The target is an oxidoreductase C-terminal domain-containing protein from Actinomycetes, and the sequence here may be just one domain of it. Its site combines several strands with neighbouring loops, and the binder is an 88-residue minibinder.

Target sequence: MPWFWSDQFDLKLQIAGLWTGHDYYVVRGVPERESFSVLYYRDDDLMAVASVNAPSDYMVVRKALTQESTIRAEDARDVSVSLRELIRPLPGNVRRRRRRP

Starting binder: GVTITIKEGEEEATMTVIGKAKDIEEVIYEIAEKVLEIMARRFKDSPSGRDVVRLVLYIRASFIKKRLKKLPEKKIIIQDFHFNNGNQ

Predicted complex (target, then binder):
Amino acid sequence: MPWFWSDQFDLKLQIAGLWTGHDYYVVRGVPERESFSVLYYRDDDLMAVASVNAPSDYMVVRKALTQESTIRAEDARDVSVSLRELIRPLPGNVRRRRRRP
Amino acid sequence: GVTITIKEGEEEATMTVIGKAKDIEEVIYEIAEKVLEIMARRFKDSPSGRDVVRLVLYIRASFIKKRLKKLPEKKIIIQDFHFNNGNQ
Repeated sequence: MPWFWSDQFDLKLQIAGLWTGHDYYVVRGVPERESFSVLYYRDDDLMAVASVNAPSDYMVVRKALTQESTIRAEDARDVSVSLRELIRPLPGNVRRRRRRP
Repeated sequence: GVTITIKEGEEEATMTVIGKAKDIEEVIYEIAEKVLEIMARRFKDSPSGRDVVRLVLYIRASFIKKRLKKLPEKKIIIQDFHFNNGNQ
């Protein structure tokens, strides 16, 4: 899974995945305030994130992309809820994960 | 001018860019495109890897260009770009 980051002055640019072939995206946060994430989807499958000054969003999506998990697009628009609380297993994955010590 | 150095590790590469603020403003788009081109080539990306470049152009135009204009012409800038090498 491709990833990229760079600190451009006081901007943290962070990308996980590639959004080639997406059919829609969700903007979470406020671009004009220089803090936001763009989550990319194809057929409701989360594909990628591009974040500006939103490192928590980036880390959550990067983790979801590597762990057979997703975030529903409808839920991602609400910045009052952390993306960490919104991670769901992909359909058909019902296994519980053990907590790491 | 601008000095560009690439250091490649097993899983991560870092591209370091050093130059004056004026010089970096002129080439920062090409630097970002170069990084994204390497990533696209390594990950079986389609020609539409240009969508990432469009986002970088938007961020450059909306946020980064203003910051570069505030710097004295002779200011030396060091910027690092980090990306995975595509070796899985």

All structures and binding outcomes below come from computer prediction, not from measurement. Each design edits the current lead, initially the starting binder, and is compared with it. Residues belong to the binder unless assigned to the target.

## Design 1: V35F

Problem: Val35, in the first helix, only grazes target Phe4. What does the larger aromatic side chain of V35F do?

Solution: It is predicted to impair binding severely. Phe35 does rest against target Phe4, but Glu12 loses target Trp3, and Phe63 loses target Pro31 and Phe36. The extra bulk may disturb the surrounding fit.

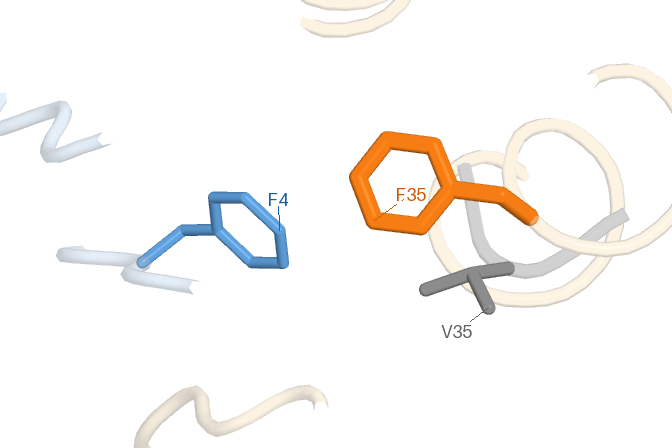
V35F beside target Phe4, with the old binder laid onto the new pose; in close-ups the old side chain is gray, the new one orange and target residues blue. Each close-up shows one of several predicted models, with close polar atoms joined by dashes; some don't hold up in repeat predictions, and the text doesn't count them.

## Design 2: V35E

Problem: How does a negative charge, V35E, fare at the same position near target Phe4?

Solution: Predicted binding suffers badly, and the binder has no reliable placement. A carboxylate probably suits this nonpolar neighbourhood poorly.

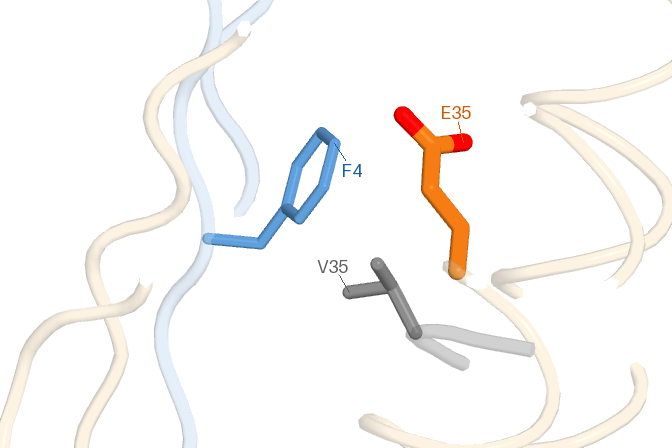
V35E near target Phe4, laid onto the earlier pose.

## Design 3: D80R and N84P

Problem: In the third strand, Asp80 makes a backbone hydrogen bond to target Ser6. Asn84 hydrogen-bonds to the backbone of target Met1 and Trp3 and touches target Pro2. What follows from D80R with N84P?

Solution: The pair is predicted to impair binding greatly, leaving the pose uncertain. Proline lacks the backbone NH used in strand pairing, a plausible cause, though the two edits cannot be separated.

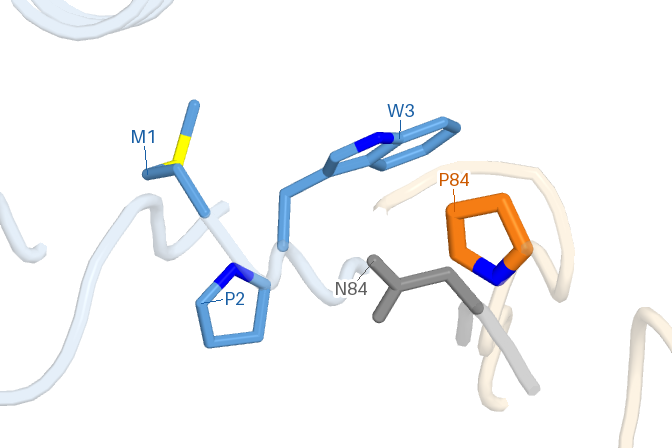
N84P with target Met1, Pro2 and Trp3.

## Design 4: E11F

Problem: Glu11, in a loop, makes only glancing contact with target Trp3. What happens with E11F?

Solution: Computed binding falls sharply, and no dependable pose emerges. So marginal an original contact does not explain the loss.

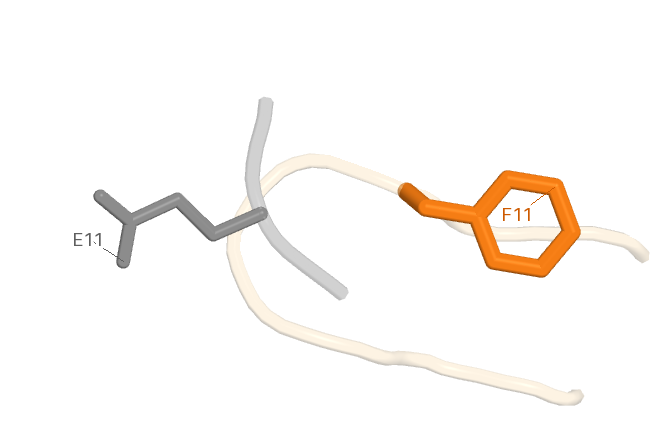
E11F laid onto the earlier pose, with no target residue close enough to draw.

## Design 5: Y58A and R67H

Problem: In the second helix, Tyr58 brushes target Pro31 and Phe36. Arg67 lies against target Phe9 and Leu11 and forms salt bridges with target Asp10 and Glu34. How do Y58A and R67H perform together?

Solution: They are predicted to impair binding heavily, and the pose is unresolved. Histidine is shorter and mostly neutral, so it probably cannot serve both acids, but removing the tyrosine ring may also matter.

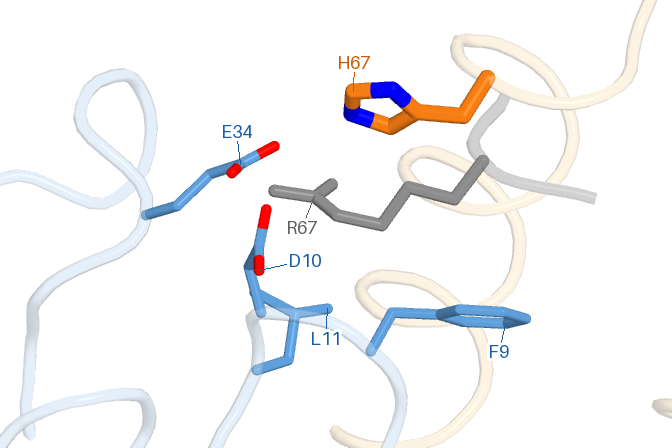
R67H with target Phe9, Asp10, Leu11 and Glu34.

## Design 6: M39V and F81M

Problem: Met39, in the first helix, has no lasting target contact, while Phe81, in the third strand, sits against target Phe4, Ser6 and Gln8. What is the effect of M39V with F81M?

Solution: Expected binding is far weaker, with no trustworthy pose. Flexible methionine may replace the flat ring poorly, or valine may unsettle the helix.

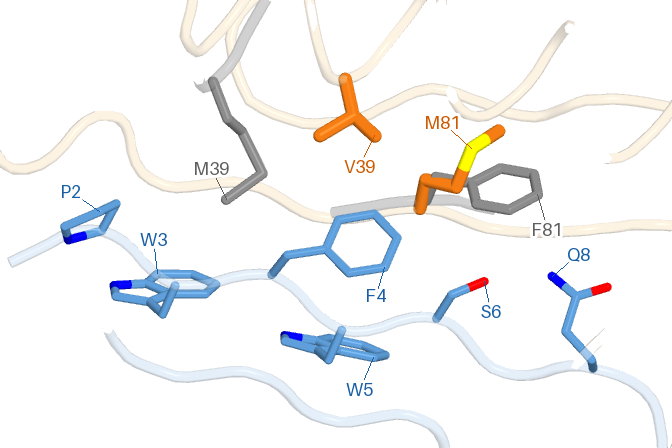
F81M and M39V with target Pro2, Trp3, Phe4, Trp5, Ser6 and Gln8.

## Design 7: F63Y and R67N

Problem: Phe63, in the second helix, touches target Leu11, Pro31, Glu34 and Phe36, one turn from the salt bridges of Arg67. What do F63Y and R67N bring?

Solution: A large drop in binding is predicted, and the binder cannot be placed with confidence. Losing the positive charge is again a suspect, alongside the added hydroxyl at position 63.

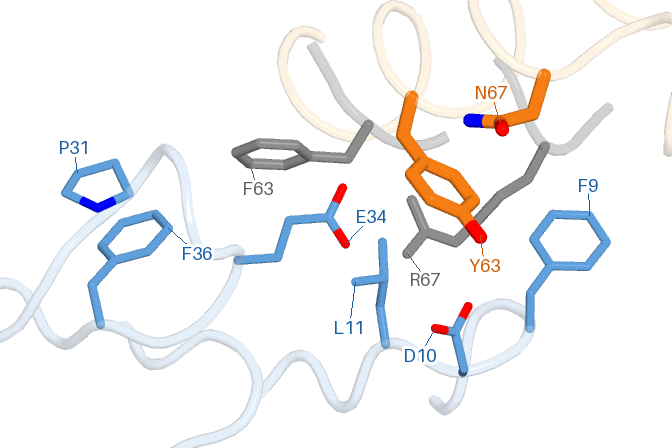
F63Y and R67N, laid onto the earlier pose, with target Phe9, Asp10, Leu11, Pro31, Glu34 and Phe36.

## Design 8: V35F and N84Y

Problem: Val35 skims target Phe4, and Asn84 bonds to the backbone of target Met1 and Trp3. What results when V35F is combined with N84Y?

Solution: This design is predicted to impair binding greatly. The pose moves, with Phe35 against target Phe4 and Tyr84 against target Trp3, but the hydrogen bonds at position 84 disappear. The second helix trades some contacts for others. Since V35F alone already does badly, the tyrosine's share is unclear.

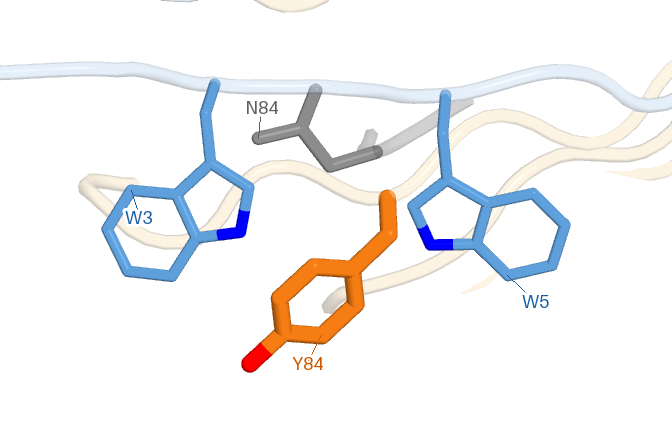
N84Y with target Trp3 and Trp5, the old binder laid onto the new pose.

## Design 9: E12G

Problem: Glu12, in the second strand, leans on target Trp3. What happens when E12G removes its side chain?

Solution: Modelled binding deteriorates steeply. Gly12 makes no persistent contact, Asn84 releases target Met1 and Pro2, and Phe63 leaves target Pro31. Glycine's flexibility may loosen the strand, which could matter more than these individual contacts.

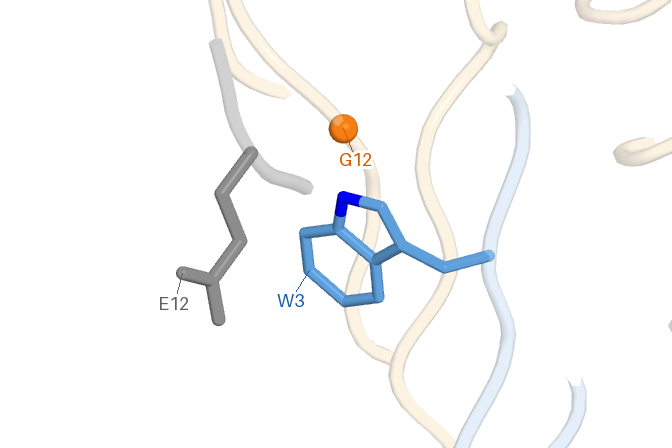
E12G beside target Trp3.

## Design 10: L55M and F63M

Problem: In the second helix, Leu55 contacts target Trp19, and Phe63 contacts target Leu11, Pro31, Glu34 and Phe36. How do L55M and F63M change things?

Solution: Together they are predicted to improve binding, and this becomes the current lead. Met55 has no stable contact, while Met63 keeps target Leu11 and Glu34. The pose shifts, bringing Val53 to target Trp19, Arg60 to target Leu13 and Gln79 to target Gln8, although Asp51 and Ile59 each lose a contact. Flexible methionines may let the helix settle better, but neither can be credited alone.

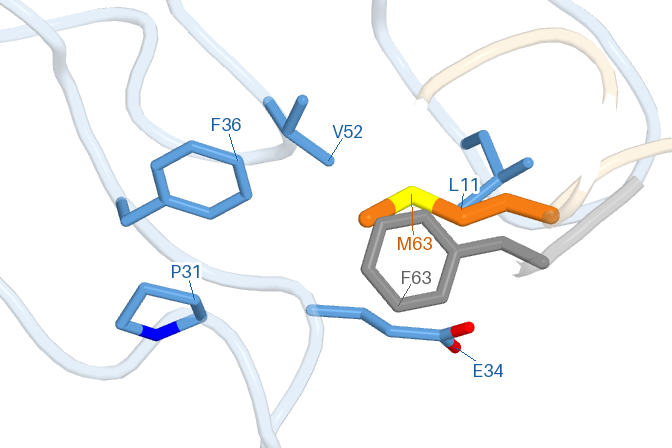
F63M with target Leu11, Pro31, Glu34, Phe36 and Val52.

## Design 11: E12L and F81P

Problem: Glu12 meets target Trp3, and Phe81 meets target Phe4, Ser6 and Gln8. What comes of E12L with F81P?

Solution: The edits are predicted to impair binding drastically, and no clear pose remains. Proline removes the ring and probably distorts the pairing strand, though leucine may contribute.

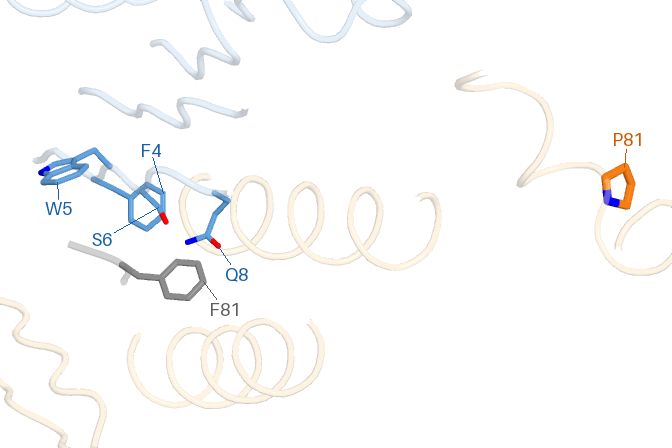
F81P, laid onto the earlier pose, with target Phe4, Trp5, Ser6 and Gln8.

## Design 12: F43W and D80N

Problem: Phe43, in a loop, touches target Pro2 and Leu18. The backbone of Asp80 now bonds to target Ser6 and Gln8. Where do F43W and D80N take the design?

Solution: Predicted binding improves, and both edits enter the current lead. Trp43 spans target Pro2, Trp3, Phe4 and Trp19, Asn80 keeps the bond to target Ser6, and Val56 gains target Val38. The broad indole plausibly covers this aromatic patch better, although removing the charge at position 80 could also help.

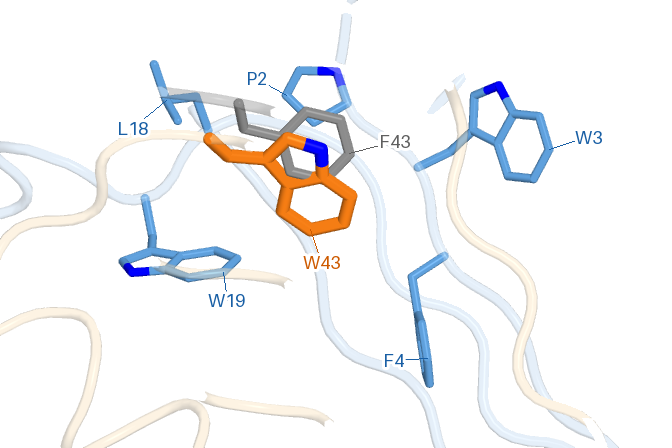
F43W with target Pro2, Trp3, Phe4, Leu18 and Trp19.

## Design 13: R60K and R67W

Problem: Arg60, in the second helix, hydrogen-bonds to target Ser6 and Leu11 and touches target Leu13. Arg67 still bridges target Asp10 and Glu34. What is the result of R60K with R67W?

Solution: Binding is expected to be much poorer, and the pose is indeterminate. Tryptophan cannot form those salt bridges, a likely cost, but the lysine's effect is not isolated.

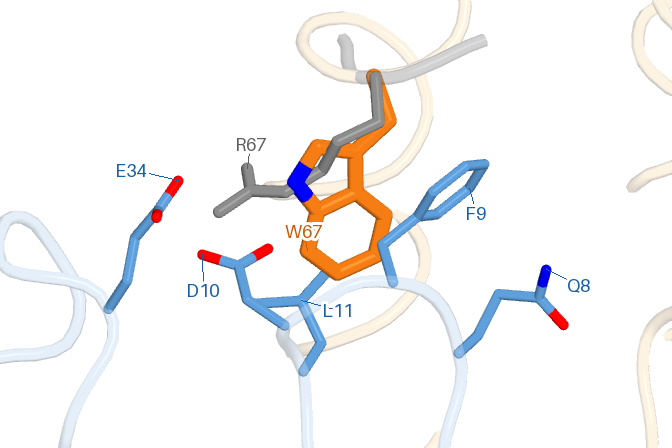
R67W, laid onto the earlier pose, with target Gln8, Phe9, Asp10, Leu11 and Glu34.

## Design 14: V35T

Problem: In the current lead, Val35 sits against target Phe4. V35T swaps one methyl group for a hydroxyl. How does that play out?

Solution: It is predicted to impair binding severely, with no convincing pose. Taken with the phenylalanine and glutamate results, this suggests the position needs something both small and nonpolar.

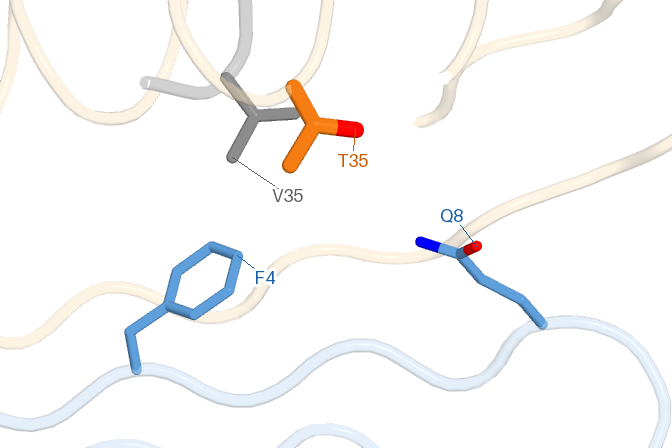
V35T with target Phe4 and Gln8.

## Design 15: Q79L and F83Y

Problem: In the third strand, Gln79 touches target Gln8 and Phe83 touches target Phe4. What do Q79L and F83Y do?

Solution: Predicted binding is essentially unchanged, so the current lead stays. Both new residues keep the same partners. Asp45 gains backbone bonds to target Trp19 and Thr20, while Glu12 loses target Trp3 and Asn84 loses target Met1 and Pro2. These shifts may offset each other.

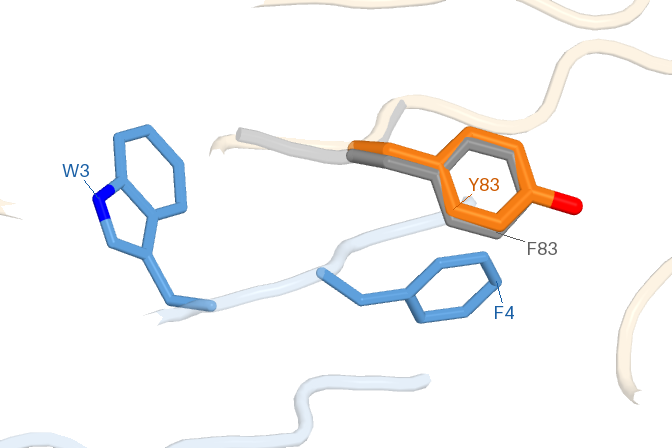
F83Y with target Trp3 and Phe4.

## Design 16: R60F

Problem: Arg60 lies against target Ser6 and Leu13 and hydrogen-bonds to target Ser6 and Leu11. What happens when R60F replaces it with a nonpolar ring?

Solution: This edit is predicted to improve binding and joins the current lead. Phe60 nestles among target Ser6, Gln8, Leu11, Leu13 and Val52. Elsewhere, Ser46 bonds to the backbone of target Trp19 and Gly21, and Ser48 to that of target Gly21, while Met39 loses target Trp19. Filling this largely hydrophobic pocket apparently outweighs arginine's hydrogen bonds.

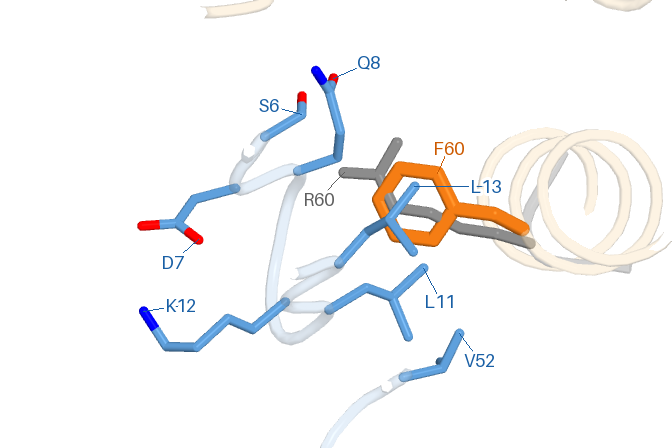
R60F with target Ser6, Asp7, Gln8, Leu11, Lys12, Leu13 and Val52.

## Design 17: W43N and M63Q

Problem: Trp43 covers target Pro2, Trp3, Phe4, Ile15 and Trp19, and Met63 contacts target Leu11, Glu34 and Val52. How do the polar edits W43N and M63Q compare?

Solution: They are predicted to impair binding, so neither is kept. Asn43 retains only target Pro2 and Trp19. Gln63 gains a hydrogen bond to the backbone of target Pro31 but loses target Val52, and Ser46 gives up backbone bonds to the target. Reduced hydrophobic cover at either position may be responsible.

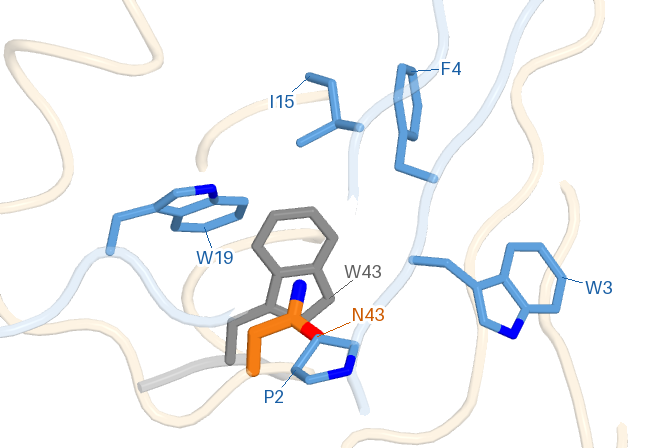
W43N with target Pro2, Trp3, Phe4, Ile15 and Trp19.

## What this target wants from a binder

Design 16 is the best overall, carrying F43W, L55M, R60F, F63M and D80N. It is predicted to bind far better than the starting binder, with a confidently modelled interface.

Final binder: GVTITIKEGEEEATMTVIGKAKDIEEVIYEIAEKVLEIMARRWKDSPSGRDVVRMVLYIFASMIKKRLKKLPEKKIIIQNFHFNNGNQ

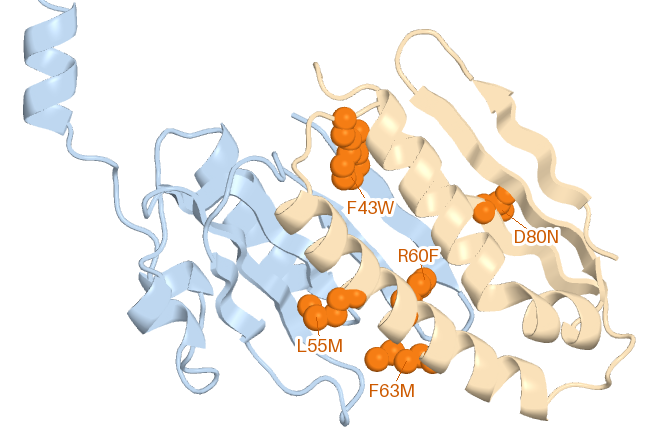
The whole final complex, with the target pale blue, the binder pale orange and side chains that differ from the start as orange spheres.

The predictions favor a binder strand, residues 80 to 84, paired with the target's N-terminal strand. Phe81 and an aromatic residue at 83 cover target Phe4, and Asn84 supplies hydrogen bonds. Beside this strand, they favor small, nonpolar Val35 and a broad ring at 43 across target Trp3, Phe4 and Trp19.

Along the second helix, they favor phenylalanine at 60 in the pocket around target Leu11, Leu13 and Val52, methionines at 55 and 63, and arginine at 67 between target Asp10 and Glu34. The evidence for position 60 comes from a single edit, whereas that for 43, 55, 63, 67 and the pairing strand comes from combined edits and is less certain.

The predictions argue against bulk or polarity at 35, phenylalanine at 11, glycine at 12, proline in the pairing strand, replacing Arg67, and making both 43 and 63 polar.